Scientist: The target is a HigA family addiction module antidote protein from Oceanospirillaceae: MSDTEVLSAPQFKPSHPGGIFKRQILAENNLTVTEAADRLGITRKHLSNFCNEHVPCSLDLAQRIAAATGSGVAMWINLQAKYDTWLAEHSEPPKVKAIG

The starting nanobody, numbered sequentially along its chain, is: DVQLVESGGGLVQPGGSLRLSCAASGFISSINAMGWFRQAPGKEREFIGSIVFGTGLKFYAVSEKGRFTISRDNSKNTLYLQMNSLRPEDTAVYYCAARGKSSVNGLYQYWGQGTLVTVSS

A model of the two together, with the target as the first chain:
């Protein structure tokens, strides 16, 4: 086995944190978006956009989810980072000049 | 003033099942969530899943999809972890943890001593 565990190099597109929240929290606990948004102290519109993967998991949202679910803030931040990393590595980069 | 004691660990063959228990005692009214963690040799401690008191809300780490179930006995302060379809990579020390109502940042403040689960033929 390679040492990619340290760098985390997934071969498949990782799930967006919003999709994970929808499946692992809303569906697992039979919660509607409205009920969950009330518990998180955010608008239904904001949570719906997150669950539909239109907005990232912000630091504020990570804190709210961790507090409400017994999960850790770092876990949610890392889920977003894995998703962003895959997207960046599989997208055409901006045009830049090499430094050095 | 909150004590957690895990039990139920042991040796099990691949594909087997095991149920861990965590008995909580002391100032139970001071906690609002409990969870399970594990630590394999040479690895960082890994979150498995949690249950929030009051609401009963459950959350599981994605990597444990469908194989592990957390439950709590309503009449006792006992948390359970049912582990099915065990694999050698599940070998670890399993820890029960609790989060206090006054926890800042959502950190788990109370930890058990751990119970060893070995999955090997």
């Amino acid at each position: 086995m390679s040492d990619t565990e340290v760098l985390s190099a997934p071969q498949f597109k990782p799930s967006h944190p919003g999709g994970i929240f929808k499946r692992q929290i809303l569906a697992e606990n039979n919660l509607t978006v409205t009920e969950a948004a009330d518990r998180l102290g955010i608008t239904r519109k904001h949570l719906s956009n997150f669950c539909n993967e239109h907005v990232p998991c912000s630091l504020d949202l990570a804190q709210r989810i961790a507090a409400a679910t017994g999960s850790g803030v770092a876990m949610w931040i890392n889920l977003q980072a894995k998703y962003d990393t895959w997207l960046a590595e599989h997208s055409e980069p901006p045009k830049v000049k090499a430094i050095g | 003033d909150v004590q957690l004691v895990e039990s139920g660990g042991g040796l099990v063959q691949p594909g087997g099942s095991l149920r861990l228990s965590c008995a909580a005692s002391g100032f139970i009214s001071s906690i609002n969530a409990m969870g399970w963690f594990r630590q394999a040799p040479g690895k960082e401690r890994e979150f498995i899943g949690s249950i929030v008191f009051g609401t009963g809300l459950k959350f599981y780490a994605v990597s444990e999809k469908g194989r592990f179930t957390i439950s709590r006995d309503n009449s006792k302060n006992t948390l359970y972890l049912q582990m099915n379809s065990l694999r050698p990579e599940d070998t670890a020390v399993y820890y029960c943890a609790a989060r206090g109502k006054s926890s800042v940042n959502g950190l788990y403040q109370y930890w058990g001593q751990g119970t060893l689960v070995t999955v090997s033929s």

Colleague: All structures and outcomes here are computed predictions, untested by experiment.

Scientist: Would the F59A+R99L+Y108T candidate bind better or worse than the start?

Colleague: Worse, by prediction, so the start remains the incumbent. The binder gives up two aromatic rings and a positive charge, but neither design docks reliably, so contacts cannot explain the drop.

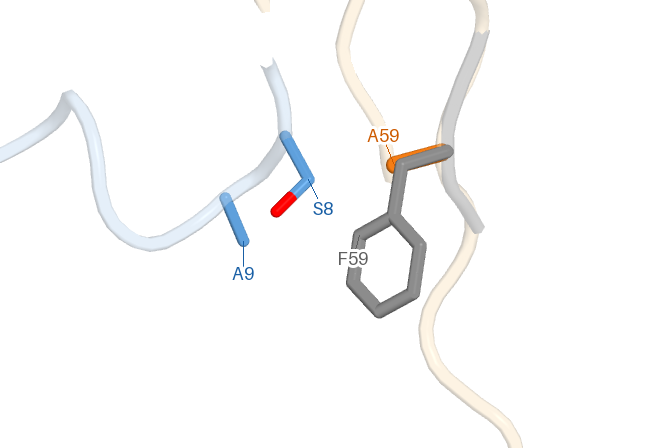
F59A near target Ser8 and Ala9, with the old binder laid onto the new pose, the old side chain gray, the new orange and target residues blue. The close-ups each come from a single predicted structure, whose polar contacts are dashed; the discussion ignores those that don't recur across predictions.

Scientist: Does L57I tend to improve or spoil binding?

Colleague: It greatly improves predicted binding, giving a new incumbent. A credible pose appears, with Ile57 in the binder's CDR2 against target Asn29, Leu31 and Thr69. Isoleucine branches closer to the backbone than leucine, which may steady this segment and fit that surface better.

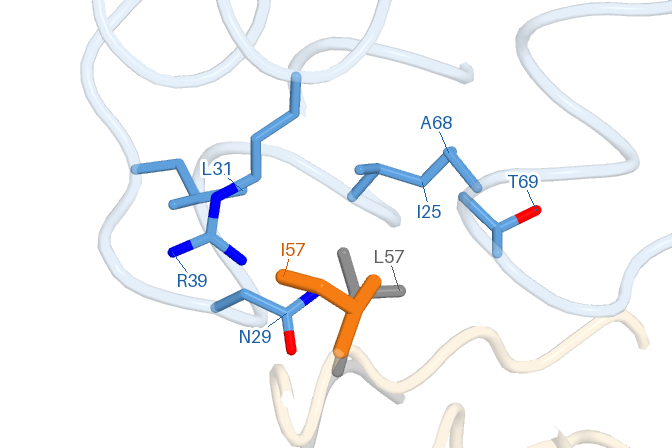
L57I among target Ile25, Asn29, Leu31, Arg39 and Thr69.

Scientist: Is V52I+G56S+Y108H harmful or helpful?

Colleague: Very harmful, the predictions suggest. In the incumbent, Val52 rests on target Thr69, Gly56 grazes target Asn29, and Tyr108 hydrogen-bonds to the target's Gly70 backbone. The candidate has no dependable pose. Crowding in CDR2 or histidine's shorter reach could be responsible.

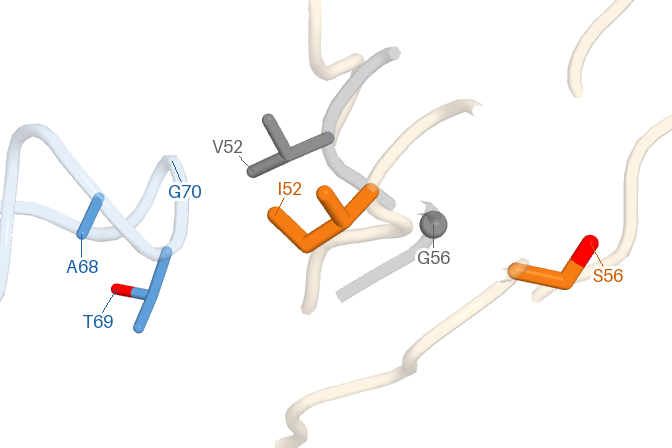
V52I+G56S beside target Ala68, Thr69 and Gly70.

Scientist: What does G56Q+I57S+F59Y do to binding strength?

Colleague: Predicted strength falls sharply, and docking becomes uncertain. Serine removes binder Ile57's hydrophobic bulk, while tyrosine adds a hydroxyl where binder Phe59 nestles among target Gln24, Ile25, Ser71, Met75 and Trp76. These largely nonpolar patches may resist polar groups, though the binder's new Gln56 could also contribute.

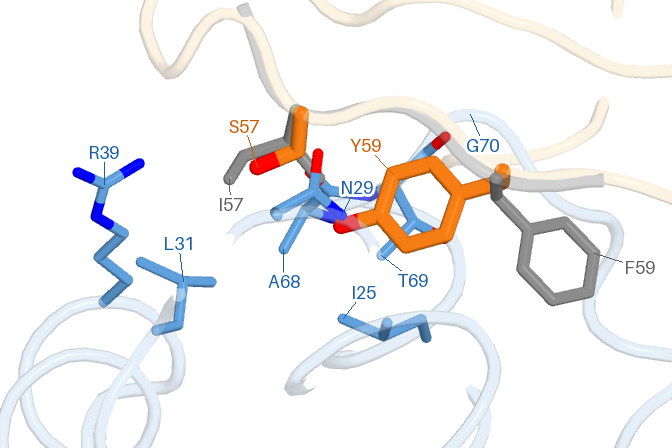
F59Y+I57S laid onto the earlier pose, near target Ile25, Asn29, Leu31 and Thr69.

Scientist: Would S50R bind better or worse than the incumbent?

Colleague: Far worse, as modelled. Binder Ser50 hydrogen-bonds to the target's Thr69 backbone and sits against its Gly70. Arginine probably cannot fit so close to the main chain, and no reliable pose remains.

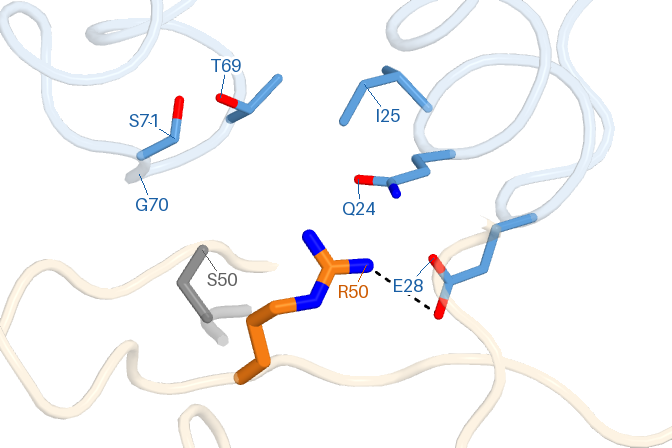
S50R near target Glu28, Thr69, Gly70 and Ser71.

Scientist: Does the N32L substitution improve binding or spoil it?

Colleague: It is predicted to spoil it badly. Binder Asn32, in CDR1, has no consistent target contact, so the interface does not explain why docking turns uncertain with leucine.

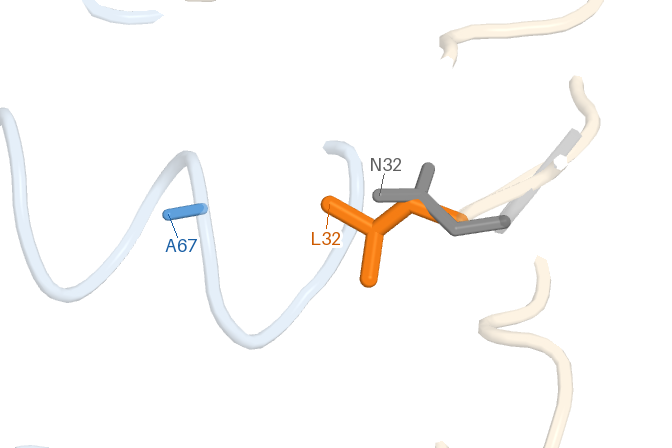
N32L near target Ala67.

Scientist: Is V52G harmful or helpful?

Colleague: Harmful, according to the prediction. Glycine trades valine's packing on target Thr69 for a bond between their backbones. Binder Ser50 gains a hydrogen bond to target Gly70, and binder Thr55 bonds to target Arg39 and Ala68. However, binder Phe47, Thr55 and Ile57 lose packing against target Ser71, Arg39 and Asn29, respectively. The new bonds may not repay those losses here.

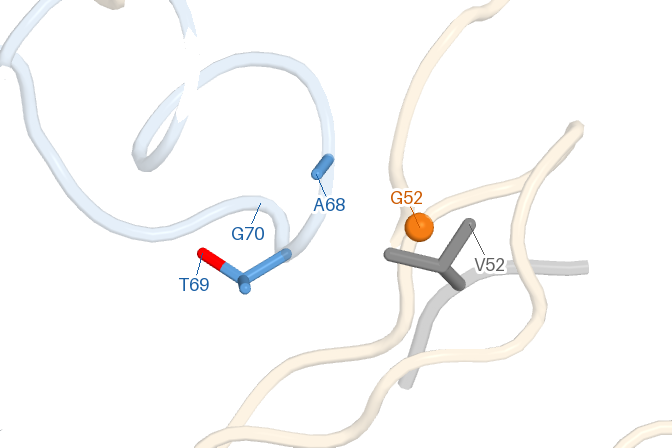
V52G beside target Ala68, Thr69 and Gly70.

Scientist: How does I57L+K58R+N105D affect binding strength?

Colleague: Computed strength drops steeply, with no trustworthy pose. In the incumbent, Lys58 bonds through its backbone to target Asn29, and Asn105 only brushes target Val73. Restoring binder Leu57 is the likeliest cause, since that difference alone separates the incumbent from the start.

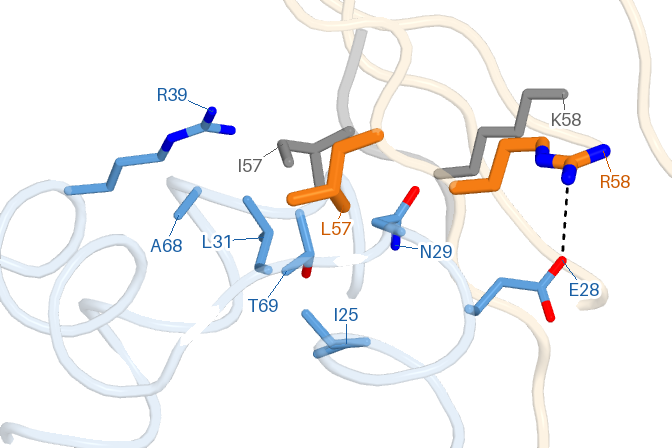
I57L+K58R near target Glu28, Asn29, Leu31 and Thr69.

Scientist: Would N32T+R99M+N105S bind better or worse?

Colleague: Worse, by prediction. Binder Arg99, in CDR3, hydrogen-bonds to the backbone of target Ala66 and Ala67; methionine cannot, and lies against target Gly70 instead. Binder Thr32 finds no steady partner, Ser105 skims target Gln63 and Val73, and binder Ile57 gains packing on target Arg39. The lost bonds might matter, but no substitution is isolated.

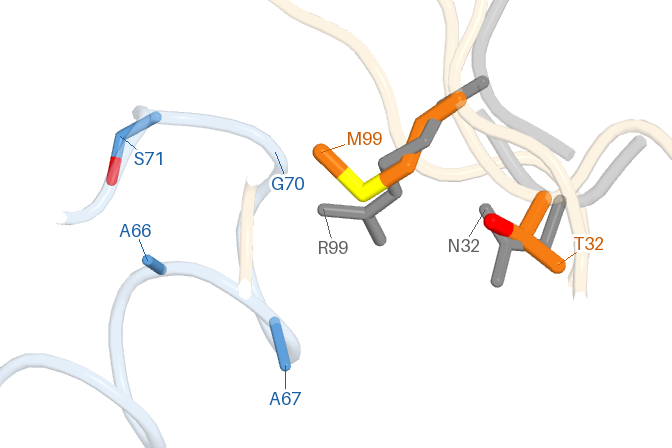
R99M+N32T near target Ala66, Ala67, Gly70 and Ser71.

Scientist: Does V52G+K58R+L107E tend to improve or spoil binding?

Colleague: It improves predicted binding, and all three substitutions join L57I in the incumbent. Binder Arg58 keeps the backbone bond to target Asn29 and adds a hydrogen bond to the target's Glu28 backbone. Binder Gly52 only grazes the target, while Thr55 again bonds to target Arg39 and Ala68, with the same packing losses as under V52G alone. Binder position 107 has no steady contact before or after. Since V52G alone hurts, the gain presumably needs one or both companions.

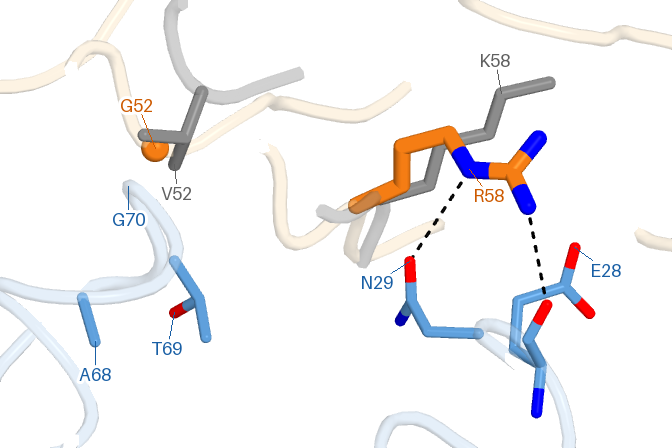
K58R+V52G near target Glu28, Asn29, Ala68 and Thr69.

Scientist: Is F59I harmful or helpful?

Colleague: Very harmful, as modelled, leaving no convincing pose. Binder Phe59 covers target Ile25, Ser71 and Met75. Isoleucine is also hydrophobic, so this patch seems to need the ring's reach and flat shape.

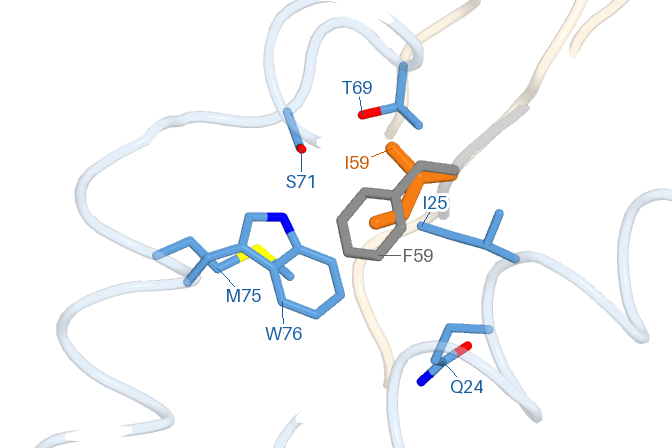
F59I among target Ile25, Ser71, Met75 and Trp76.

Scientist: What is the impact of R99M+N105S+E107K on binding strength?

Colleague: Predicted strength is about unchanged, so the incumbent stays. Binder Met99 keeps arginine's packing on target Gly70 but loses its bonds to the backbone of target Ala66 and Ser71. Binder Arg58 loses its bond to target Glu28, while binder Tyr108 gains packing on target Gly70. The binder's Ser105 makes only glancing contact, and Lys107 nothing steady. Those bonds therefore look replaceable, and the charge at 107 seems unimportant.

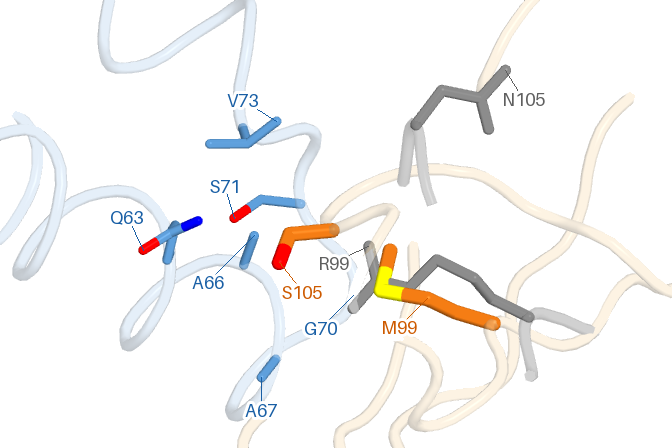
R99M+N105S near target Gln63, Ala66, Gly70 and Val73.

Scientist: Would I57P bind better or worse than the incumbent?

Colleague: Far worse, the prediction says, with no settled pose. Binder Ile57 fits against target Leu31, Arg39 and Thr69. Proline offers less reach and restricts the backbone, possibly also disturbing the bond from neighbouring binder Arg58 to target Asn29.

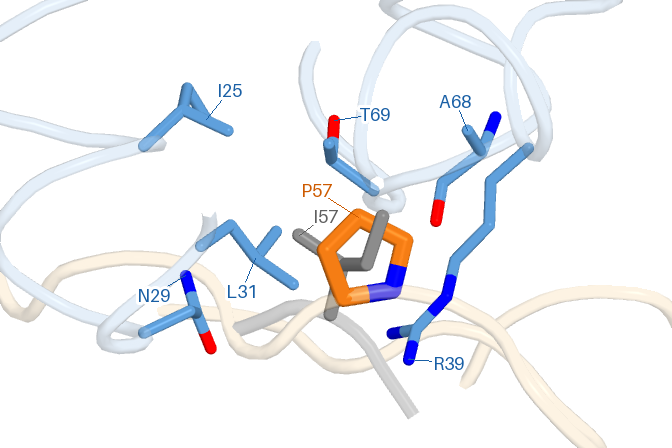
I57P laid onto the earlier pose, near target Asn29, Leu31, Arg39 and Thr69.

Scientist: Does Y108L improve binding or spoil it?

Colleague: It is expected to spoil it severely. Binder Tyr108 hydrogen-bonds to the target's Gly70 backbone, whereas leucine, shorter and without a hydroxyl, makes no lasting contact. A new backbone bond between binder Gly52 and target Thr69 apparently cannot compensate.

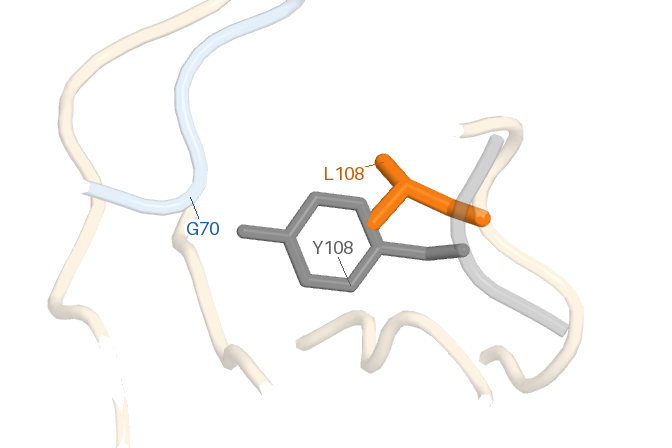
Y108L beside target Gly70.

Scientist: Is N32W+I51N+R58Y harmful or helpful?

Colleague: Harmful, by prediction. Binder Tyr58 keeps the backbone bond to target Asn29 but loses arginine's bond to target Glu28. Binder Trp32 loses a faint contact with target Ala67, binder position 51 still brushes target Thr69, and binder Thr55 regains packing on target Arg39. Since R99M+N105S+E107K loses the Glu28 bond without penalty, altered packing within the nanobody may contribute.

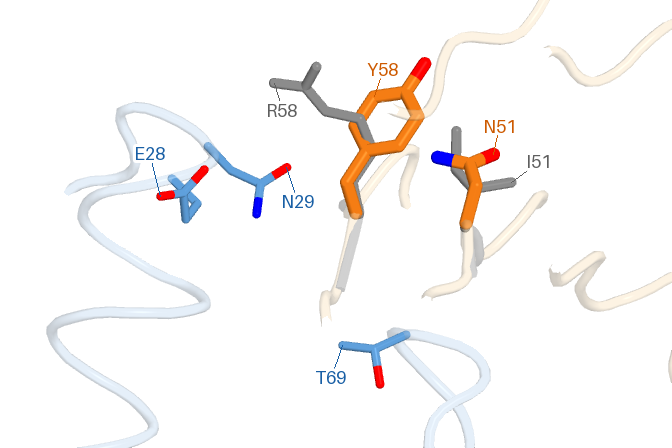
R58Y+I51N near target Glu28, Asn29 and Thr69.

Scientist: How does S50L+T55W+R58H affect binding strength?

Colleague: Modelled strength decreases greatly, and docking becomes unreliable. The binder's Ser50, Thr55 and Arg58 side chains hydrogen-bond to the backbone of target Thr69, Ala68 and Glu28, respectively. Leucine cannot make such a bond, and tryptophan may be too bulky, but the effects cannot be separated.

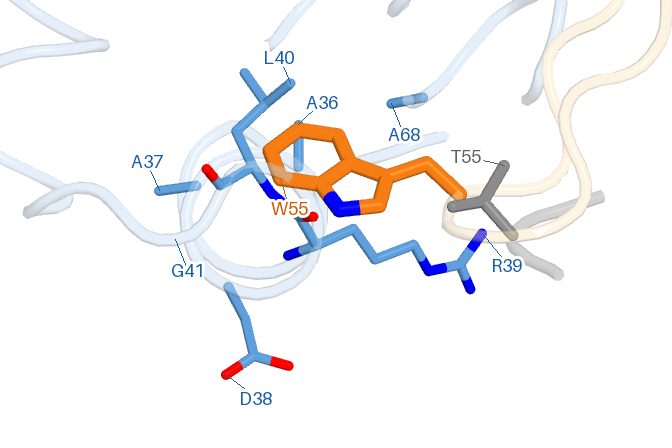
T55W laid onto the earlier pose, near target Asp38, Arg39, Leu40 and Ala68.

Scientist: Would S50L+G52S+R99L bind better or worse?

Colleague: Far worse, as predicted, without a credible pose. The leucines remove the groups through which binder Ser50 and Arg99 bond to the target backbone, and Ser52 adds a polar group near target Ala68 and Thr69. Position 50 is a plausible culprit, as every candidate replacing its serine fares badly.

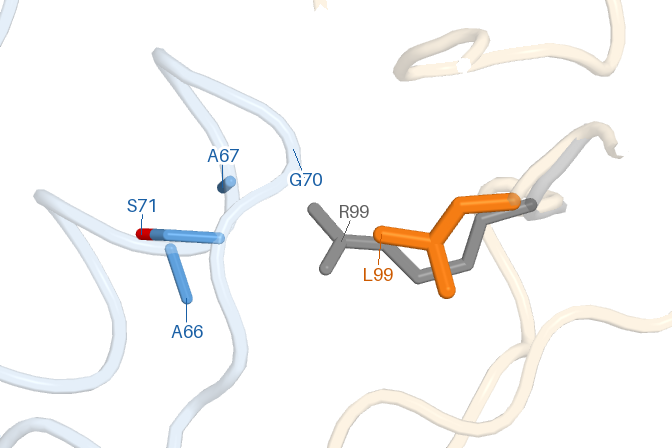
R99L laid onto the earlier pose, near target Ala66, Ala67, Gly70 and Ser71.

Scientist: Which design is best overall?

Colleague: The one carrying V52G+L57I+K58R+L107E. It is predicted to bind far better than the start, with moderate confidence in its interface: DVQLVESGGGLVQPGGSLRLSCAASGFISSINAMGWFRQAPGKEREFIGSIGFGTGIRFYAVSEKGRFTISRDNSKNTLYLQMNSLRPEDTAVYYCAARGKSSVNGEYQYWGQGTLVTVSS

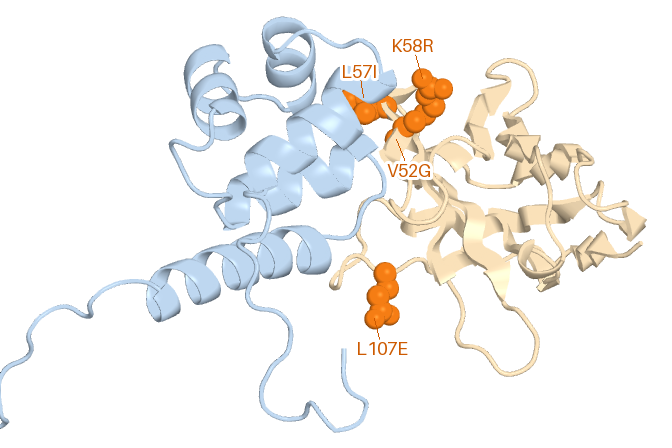
The final complex, with the target pale blue, the binder pale orange and side chains that differ from the start as orange spheres.

Scientist: What does this target want from a binder?

Colleague: The predictions favor precisely shaped hydrophobic side chains in CDR2: isoleucine at 57 against target Leu31, Arg39 and Thr69, and phenylalanine at 59 over target Ile25, Ser71 and Met75. They also favor hydrogen bonds to the target backbone from Ala68 to Gly70, supplied by a small serine at binder position 50, tyrosine at 108 and, less certainly, threonine at 55.

The binder's Gly52, Arg58 and Glu107 are supported only as a set, and its Arg99 can give way to methionine in at least one combination. The predictions argue against bulk at 50, leucine or proline at 57, trading the rings at 59 or 108 for branched side chains, and replacing binder Asn32, even though it scarcely meets the target.